Side chain changes in a minibinder against an IS200-like transposase domain

The target was a transposase IS200-like domain-containing protein from Gammaproteobacteria: MQYRRNYFEGGSYFFTVNLAERKRCLLVEHIDALREAIRVVRSRHSFQIDPMVVMPDHLHAIFTMPPEDADYPTRWMLIKAGFSRNIPKTERINASRRSKGERGIWQRRFWEHTIQNEDDFLHHIDYIHYNPVKHGYVTRPADWPHSSIHRYIKAGIL

The starting design was a minibinder of 87 residues: MTKKERLLAIFILSLKLDVEQYIELVKEFKKSVKNVKNGEDDKYSKGMTLEEKLEDIETMLKDIKKDSDWIVKQYFNIVKLYKKIYG

Predicted complex (target, then binder):
């Protein structure tokens, strides 16, 4: 078990995942392709995604993993591949990267932070939900459509 | 606490988190350069060609520049919000 410090009890993990081309808006332009890729992976691999925000060129999310299967790298690999397959081939990166399909759309590296405690979790929830305000897309978090905040508002948490 | 005071608090903490991510990105960049020099791999580079590794390093460098500019911008936005509340 090479990931014991990161996977004991399953754990919760914060991610920043980036497109290869940061000037493109592919995630928002093809949001339904992303939702479908996530739905397919969740139908085959148990985990929770909460919260999540999708920006034009990157996303932030927290995964909560089951205790017996904390392999979030495979889940990301599958989500990225599903998204890349379902968008037009004209979205591929230029030849200077010599990328093939899915690798040309996404950066391979992603930022990962293991959630340490409840305060850490709450801080990352705020980070995620306020990200569109920080980027200047909206003045209120609830005005950004590609955000888990709407579930929090509906549940009365916010 | 007012809505603006709460927003200020969230942005200050969020800046701290942005700086932490930036620091780790710089550490990852340095490690990736060292790994290429030494012919070593980590969990992200396994199975990559040298050319793919060099492209990955270039991407990290571009993100380092973008993230540093972002952090500076967020600092000044915090200062402006602070002055609106307390100035």
């Amino acid at each position: 078990m090479q990931y014991r410090r990161n996977y004991f009890e399953g754990g919760s993990y914060f991610f920043t995942v980036n497109l290869a081309e940061r000037k493109r808006c592919l995630l928002v332009e093809h949001i339904d392709a992303l939702r479908e890729a996530i739905r397919v992976v969740r139908s085959r691999h148990s985990f929770q995604i909460d919260p999540m925000v999708v920006m034009p060129d990157h996303l932030h999310a927290i995964f909560t993993m089951p205790p017996e299967d904390a392999d979030y790298p495979t889940r990301w690999m599958l989500i990225k591949a599903g998204f890349s397959r379902n968008i037009p081939k004209t979205e591929r990166i230029n030849a200077s990267r010599r990328s093939k399909g899915e690798r040309g759309i996404w950066q391979r590296r992603f930022w990962e932070h293991t959630i340490q405690n409840e305060d850490d979790f709450l801080h990352h929830i705020d980070y995620i939900h306020y990200n569109p305000v920080k980027h200047g897309y909206v003045t209120r978090p609830a005005d950004w459509p590609h955000s888990s905040i709407h579930r929090y508002i509906k549940a009365g948490i916010l | 606490m007012t809505k603006k005071e709460r927003l200020l608090a969230i942005f200050i903490l969020s800046l701290k988190l942005d700086v932490e991510q930036y620091i780790e990105l710089v550490k990852e960049f340095k490690k990736s350069v060292k790994n290429v020099k030494n012919g070593e791999d980590d969990k992200y580079s396994k199975g990559m060609t040298l050319e793919e590794k060099l492209e990955d390093i270039e991407t990290m460098l571009k993100d380092i520049k973008k993230d540093s500019d972002w952090i500076v911008k967020q600092y000044f936005n915090i200062v402006k919000l602070y002055k609106k509340i307390y100035g």

The target site comprised a helical face bearing His123, His124, Tyr127, Tyr130 and Lys134, a strand surface around Trp111, and loops rich in arginine, including Arg22, Arg97, Arg108 and Arg109. The binder met it with two helices and their connecting loop. All structures were modelled, and effects on binding were predicted from them rather than measured.

With p.Gln21Asp + p.Tyr44Asp in the binder, interaction was predicted to be strongly disfavoured relative to the start. Gln21, in the first helix, had hydrogen-bonded to target Thr16 and rested against Trp111, while Tyr44, in the loop, had engaged target Arg109 and the backbone of Arg108. The variant could not be placed reliably, so the damage could not be traced to either mutation.

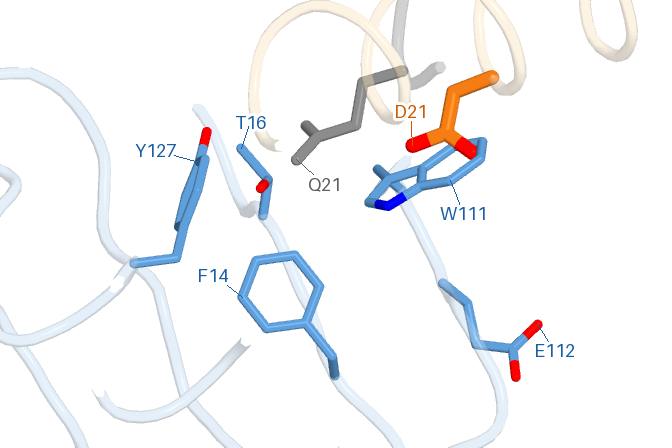
The p.Gln21Asp mutation laid onto the earlier pose, with the old side chain gray, the new one orange, and target residues including Thr16 and Trp111 blue. In every panel, a dashed line is a polar contact in that particular model; the text follows the consensus of the predictions, so the two can differ.

Carrying p.Leu17Phe, the modelled complex appeared more stable than the starting one. Leu17, in the first helix, had lain against target His124 and Tyr127, and phenylalanine reached His123 as well. The larger, flat ring probably covered this aromatic patch more fully. The mutation was kept.

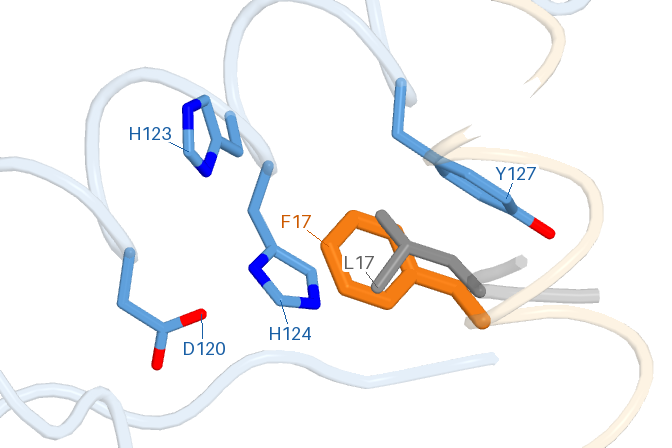
The p.Leu17Phe mutation beside target His123, His124 and Tyr127.

The binder carrying p.Glu24Tyr + p.Met48Leu was predicted to outperform the best design so far. Position 24, in the first helix, still met target Trp111, and loop position 48 still met target Arg108. Binder Glu28 gained packing against target Arg109, while binder Asp56 moved its salt bridge from that arginine to Arg108. Tyrosine may suit a tryptophan neighbour better than glutamate does, but neither mutation was tested alone. Both were carried forward.

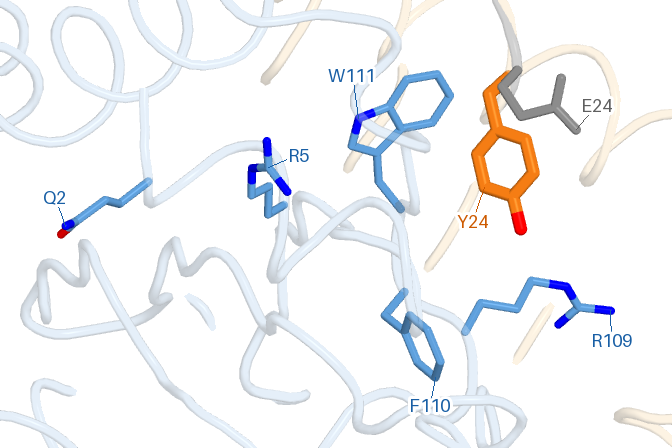
The p.Glu24Tyr mutation near target Arg109, Phe110 and Trp111.

The computed affinity of the p.Thr59Asn variant came out behind that of the best design so far. Thr59, in the second helix, had leaned on target Gln107, whereas asparagine found no lasting partner, and binder Lys66 lost its packing against target Arg22. The lost packing may explain the decline, and threonine stayed.

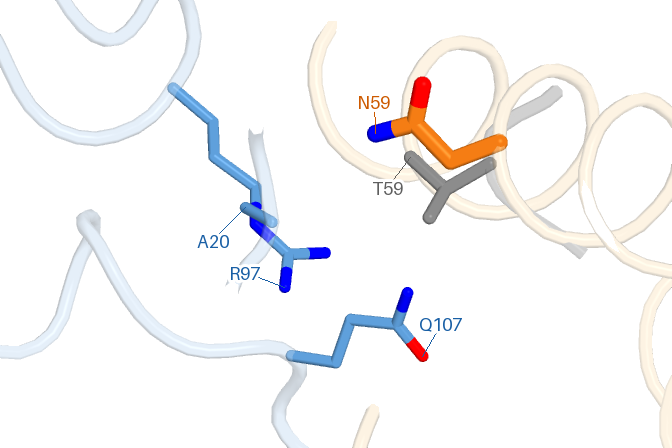
The p.Thr59Asn mutation with target Ala20, Arg97 and Gln107.

The p.Asp18Glu + p.Asp56Gly form was expected to grip the target far less tightly, and was discarded. Asp18, in the first helix, had made a hydrogen bond to target Tyr127 and a salt bridge to Lys134. The binder now sat differently, with Glu18 paired to target Arg42 and Gly56 offering nothing in place of the bridge to target Arg108. Either the longer acid or a flexible, uncharged glycine in the second helix could have been responsible.

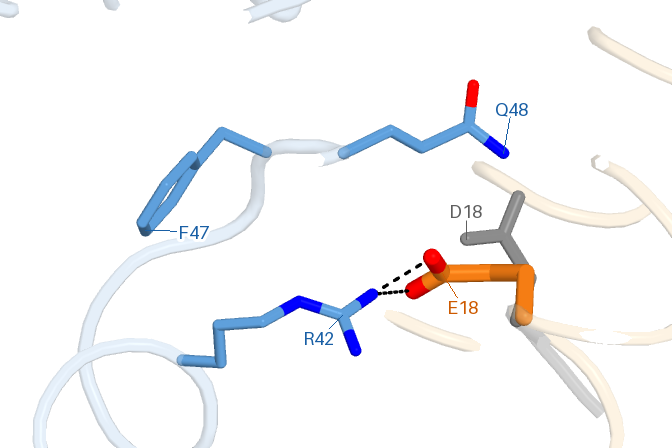
The p.Asp18Glu mutation near target Arg42, with the old binder laid onto the new pose.

Binding was evaluated for p.Leu13Val + p.Tyr44Phe, which neither helped nor hurt in the prediction. Valine preserved the first helix's contact with target His123, and phenylalanine lay against target Arg108 and Arg109 as tyrosine had, suggesting that the hydroxyl was dispensable. Neither was adopted.

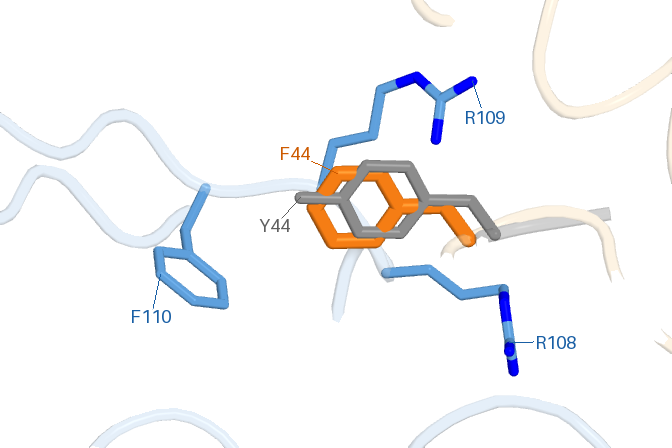
The p.Tyr44Phe mutation beside target Arg108, Arg109 and Phe110.

With p.Gln74Phe, interaction with the target was predicted to be favoured. Both side chains at this second-helix position touched target Lys134, but a ring plausibly offered a better surface for the lysine's hydrocarbon stem. Binder Phe11 also gained contact with target Val133, while binder Glu20 eased away from target Trp111. This became the best design so far.

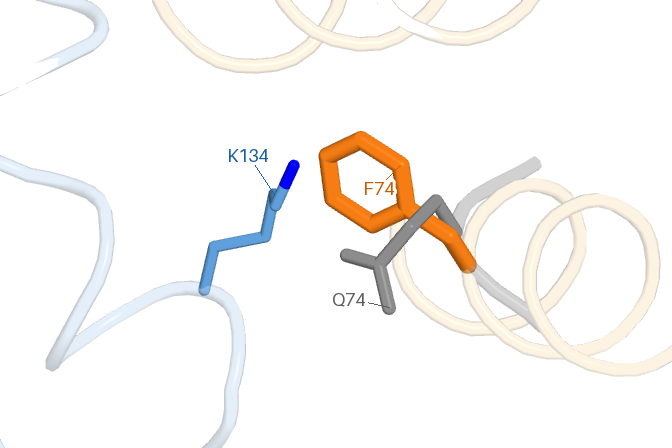
The p.Gln74Phe mutation next to target Lys134.

Carrying p.Leu7Ala + p.Phe17His, the modelled complex appeared much less stable than the best design so far. Alanine only grazed target Tyr130, where Leu7 of the first helix had rested. His17 hydrogen-bonded to target His124 and touched Phe14 and Tyr127, but left His123. Reduced hydrophobic packing was a likely cause, although the share of each mutation was unknown. Both were dropped.

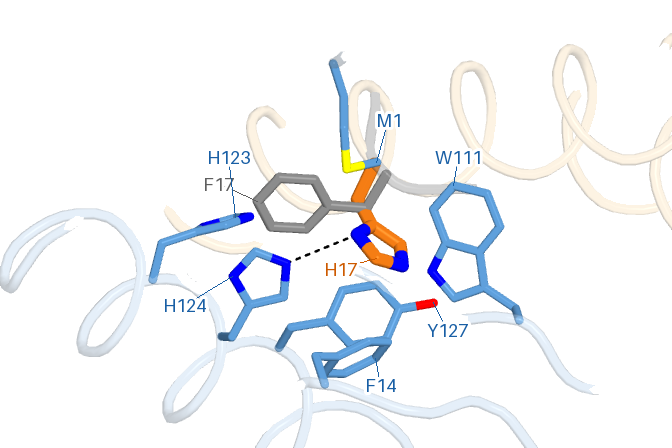
The p.Phe17His mutation among target Phe14, His123, His124 and Tyr127.

The binder carrying p.Leu7Tyr + p.Asp56Leu underperformed the best design so far in predicted binding, and was set aside. Tyr7 kept target Tyr130, reached Val133 and hydrogen-bonded to the Thr139 backbone. Leu56 still touched target Arg108 but could not reproduce the aspartate's salt bridges to Arg97 and Arg108. Losing charge beside these arginines may have outweighed the added contacts, though the mutations were not separated.

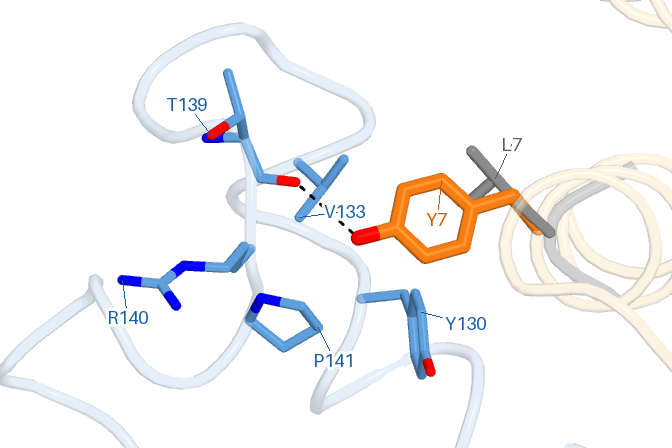
The p.Leu7Tyr mutation near target Tyr130, Val133 and Thr139.

The computed affinity of the p.Gln21Met variant came out even with the best design so far. Methionine gave up hydrogen bonds to target Thr16 and Tyr127 and nestled among Phe14, Trp111 and Tyr127. Nonpolar packing apparently compensated for polar bonding. Glutamine was retained.

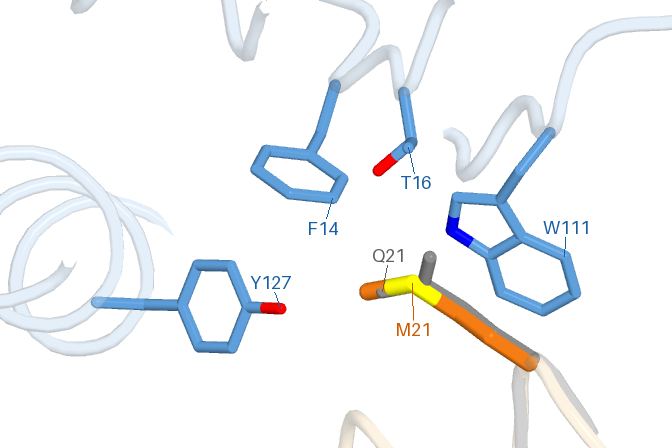
The p.Gln21Met mutation among target Phe14, Thr16, Trp111 and Tyr127.

The p.Tyr44Trp form was expected to grip the target about as tightly, and was not kept. The larger ring added target Phe110 to the contacts with Arg108 and Arg109, while binder Asp56 lost its bridge to target Arg97. Each aromatic ring tried here seemed adequate.

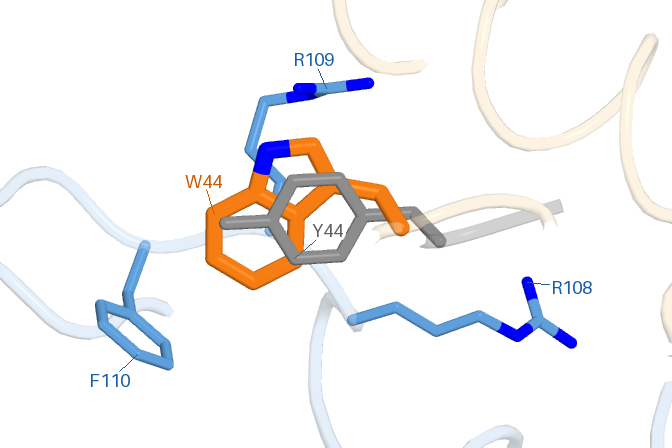
The p.Tyr44Trp mutation beside target Arg108, Arg109 and Phe110.

Binding was evaluated for p.Glu51Arg, which made little predicted difference. Glu51, in the second helix, had formed a salt bridge with target Arg98, whereas arginine held no steady contact. The contacts did not explain why reversing the charge was tolerated. Glutamate remained.

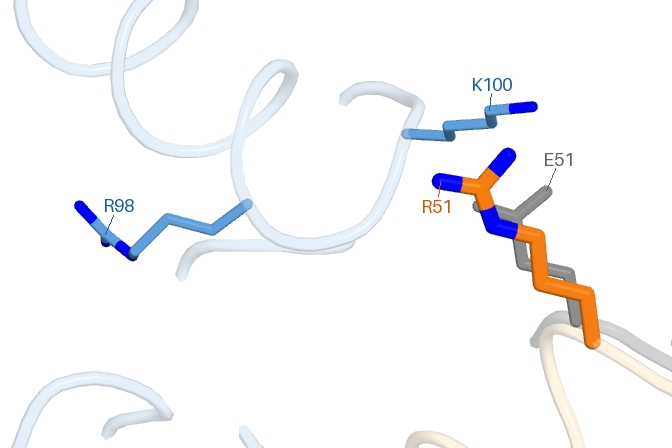
The p.Glu51Arg mutation with target Arg98 and Lys100.

With p.Glu52Thr, interaction was predicted to be essentially unaffected. Old and new side chains alike only brushed target Ser99 and Arg108, so this second-helix position probably had little to lose. The mutation was not taken up.

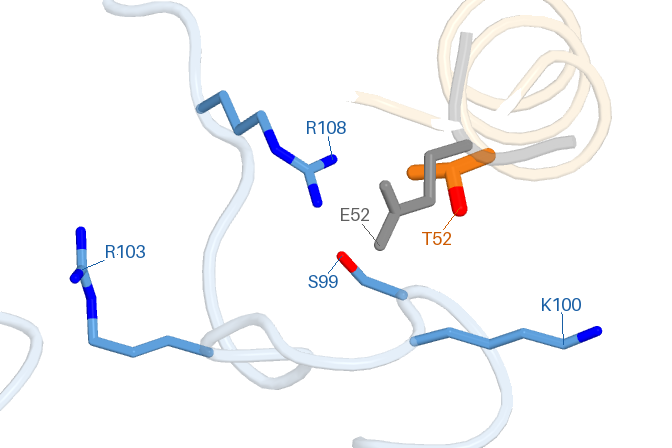
The p.Glu52Thr mutation near target Ser99 and Arg108.

Carrying p.Glu20Arg, the modelled complex appeared about as stable as the best design so far. Arginine reached from the first helix to lie against target Trp111, which glutamate had only skimmed. Although cations often pair well with aromatic rings, no benefit emerged, and Glu20 stayed.

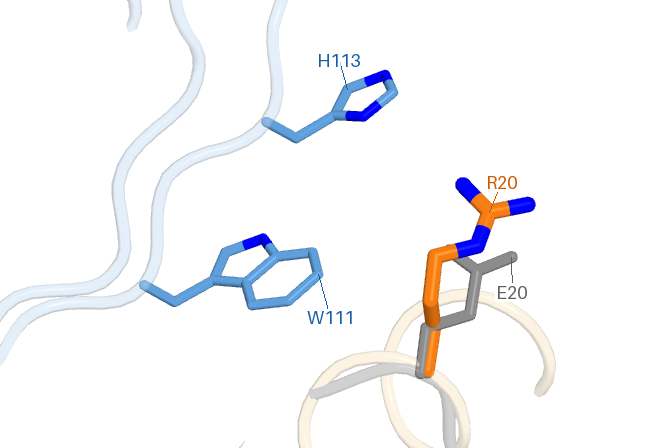
The p.Glu20Arg mutation with target Trp111 and His113.

The binder carrying p.Thr59Tyr roughly matched the best design so far in predicted binding, without replacing it. Unlike asparagine, tyrosine preserved the contact with target Gln107, and it also reached Ala20. Losses elsewhere, including the bridge from binder Asp56 to target Arg97, may have offset any gain.

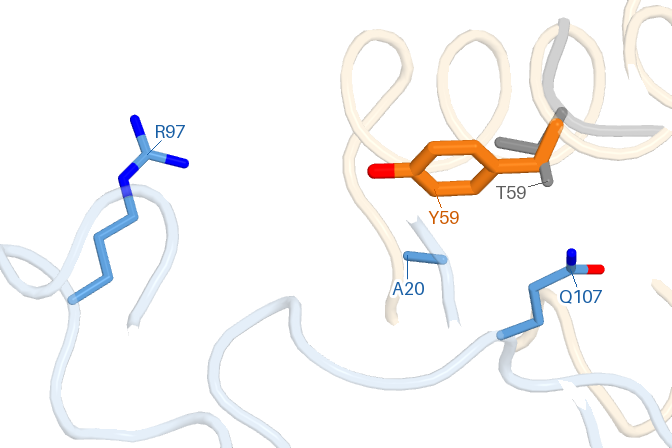
The p.Thr59Tyr mutation with target Ala20, Arg97 and Gln107.

The computed affinity of the p.Phe11Ser + p.Asp63Asn variant came out far behind the best design so far. In the first helix, serine lost the phenylalanine's packing against target Val133 and Lys134. In the second, asparagine kept the hydrogen bond to target Gln107 but not the salt bridge to Arg22. The binder shifted, and its Trp70 left target Lys134. Either mutation could have started this movement, and neither was kept.

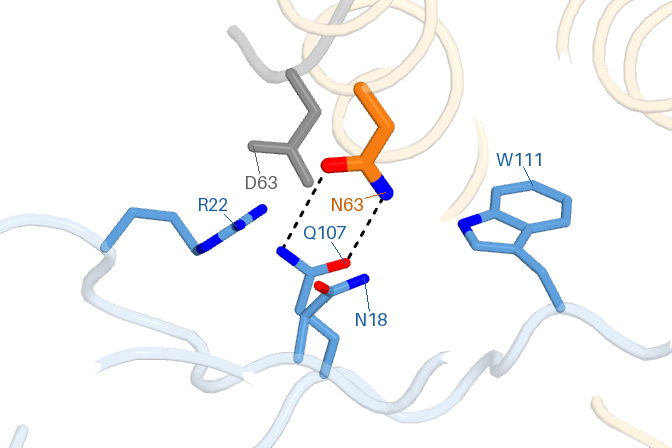
The p.Asp63Asn mutation near target Arg22 and Gln107.

The best design overall carried p.Leu17Phe + p.Glu24Tyr + p.Met48Leu + p.Gln74Phe, had a confidently modelled interface, and was predicted to bind far better than the start: MTKKERLLAIFILSLKFDVEQYIYLVKEFKKSVKNVKNGEDDKYSKGLTLEEKLEDIETMLKDIKKDSDWIVKFYFNIVKLYKKIYG

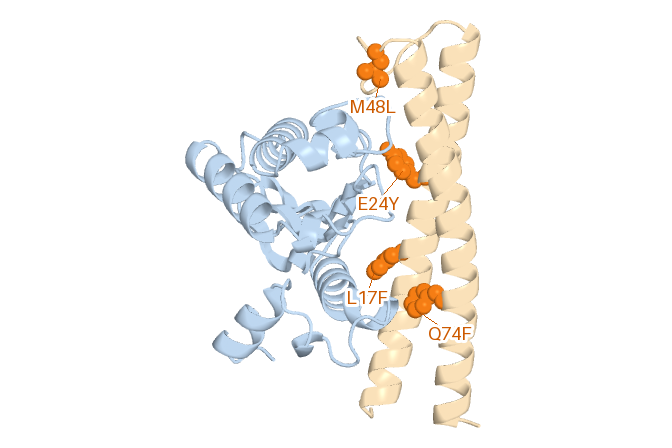
The whole final complex, with the target pale blue, the binder pale orange and the side chains that differ from the start as orange spheres.

Against this target, the predictions favoured hydrophobic bulk on the helical face, most clearly binder Phe17 against target His123, His124 and Tyr127, and binder Phe74 against target Lys134. Support for binder Leu7, Phe11, Tyr24 and Leu48 came only from paired mutations. The same caution applied to the apparent preference for aspartate at binder positions 18, 56 and 63, opposite the target's lysine and arginines.

The predictions also accommodated any of the aromatic rings tried at binder position 44, glutamine or methionine at 21, and a side chain at 59 that packed against target Gln107. They disfavoured designs that shrank the hydrophobic anchors, disturbed those aspartates, or put short acids at both 21 and 44, and were indifferent to the changes tried at 20, 51 and 52.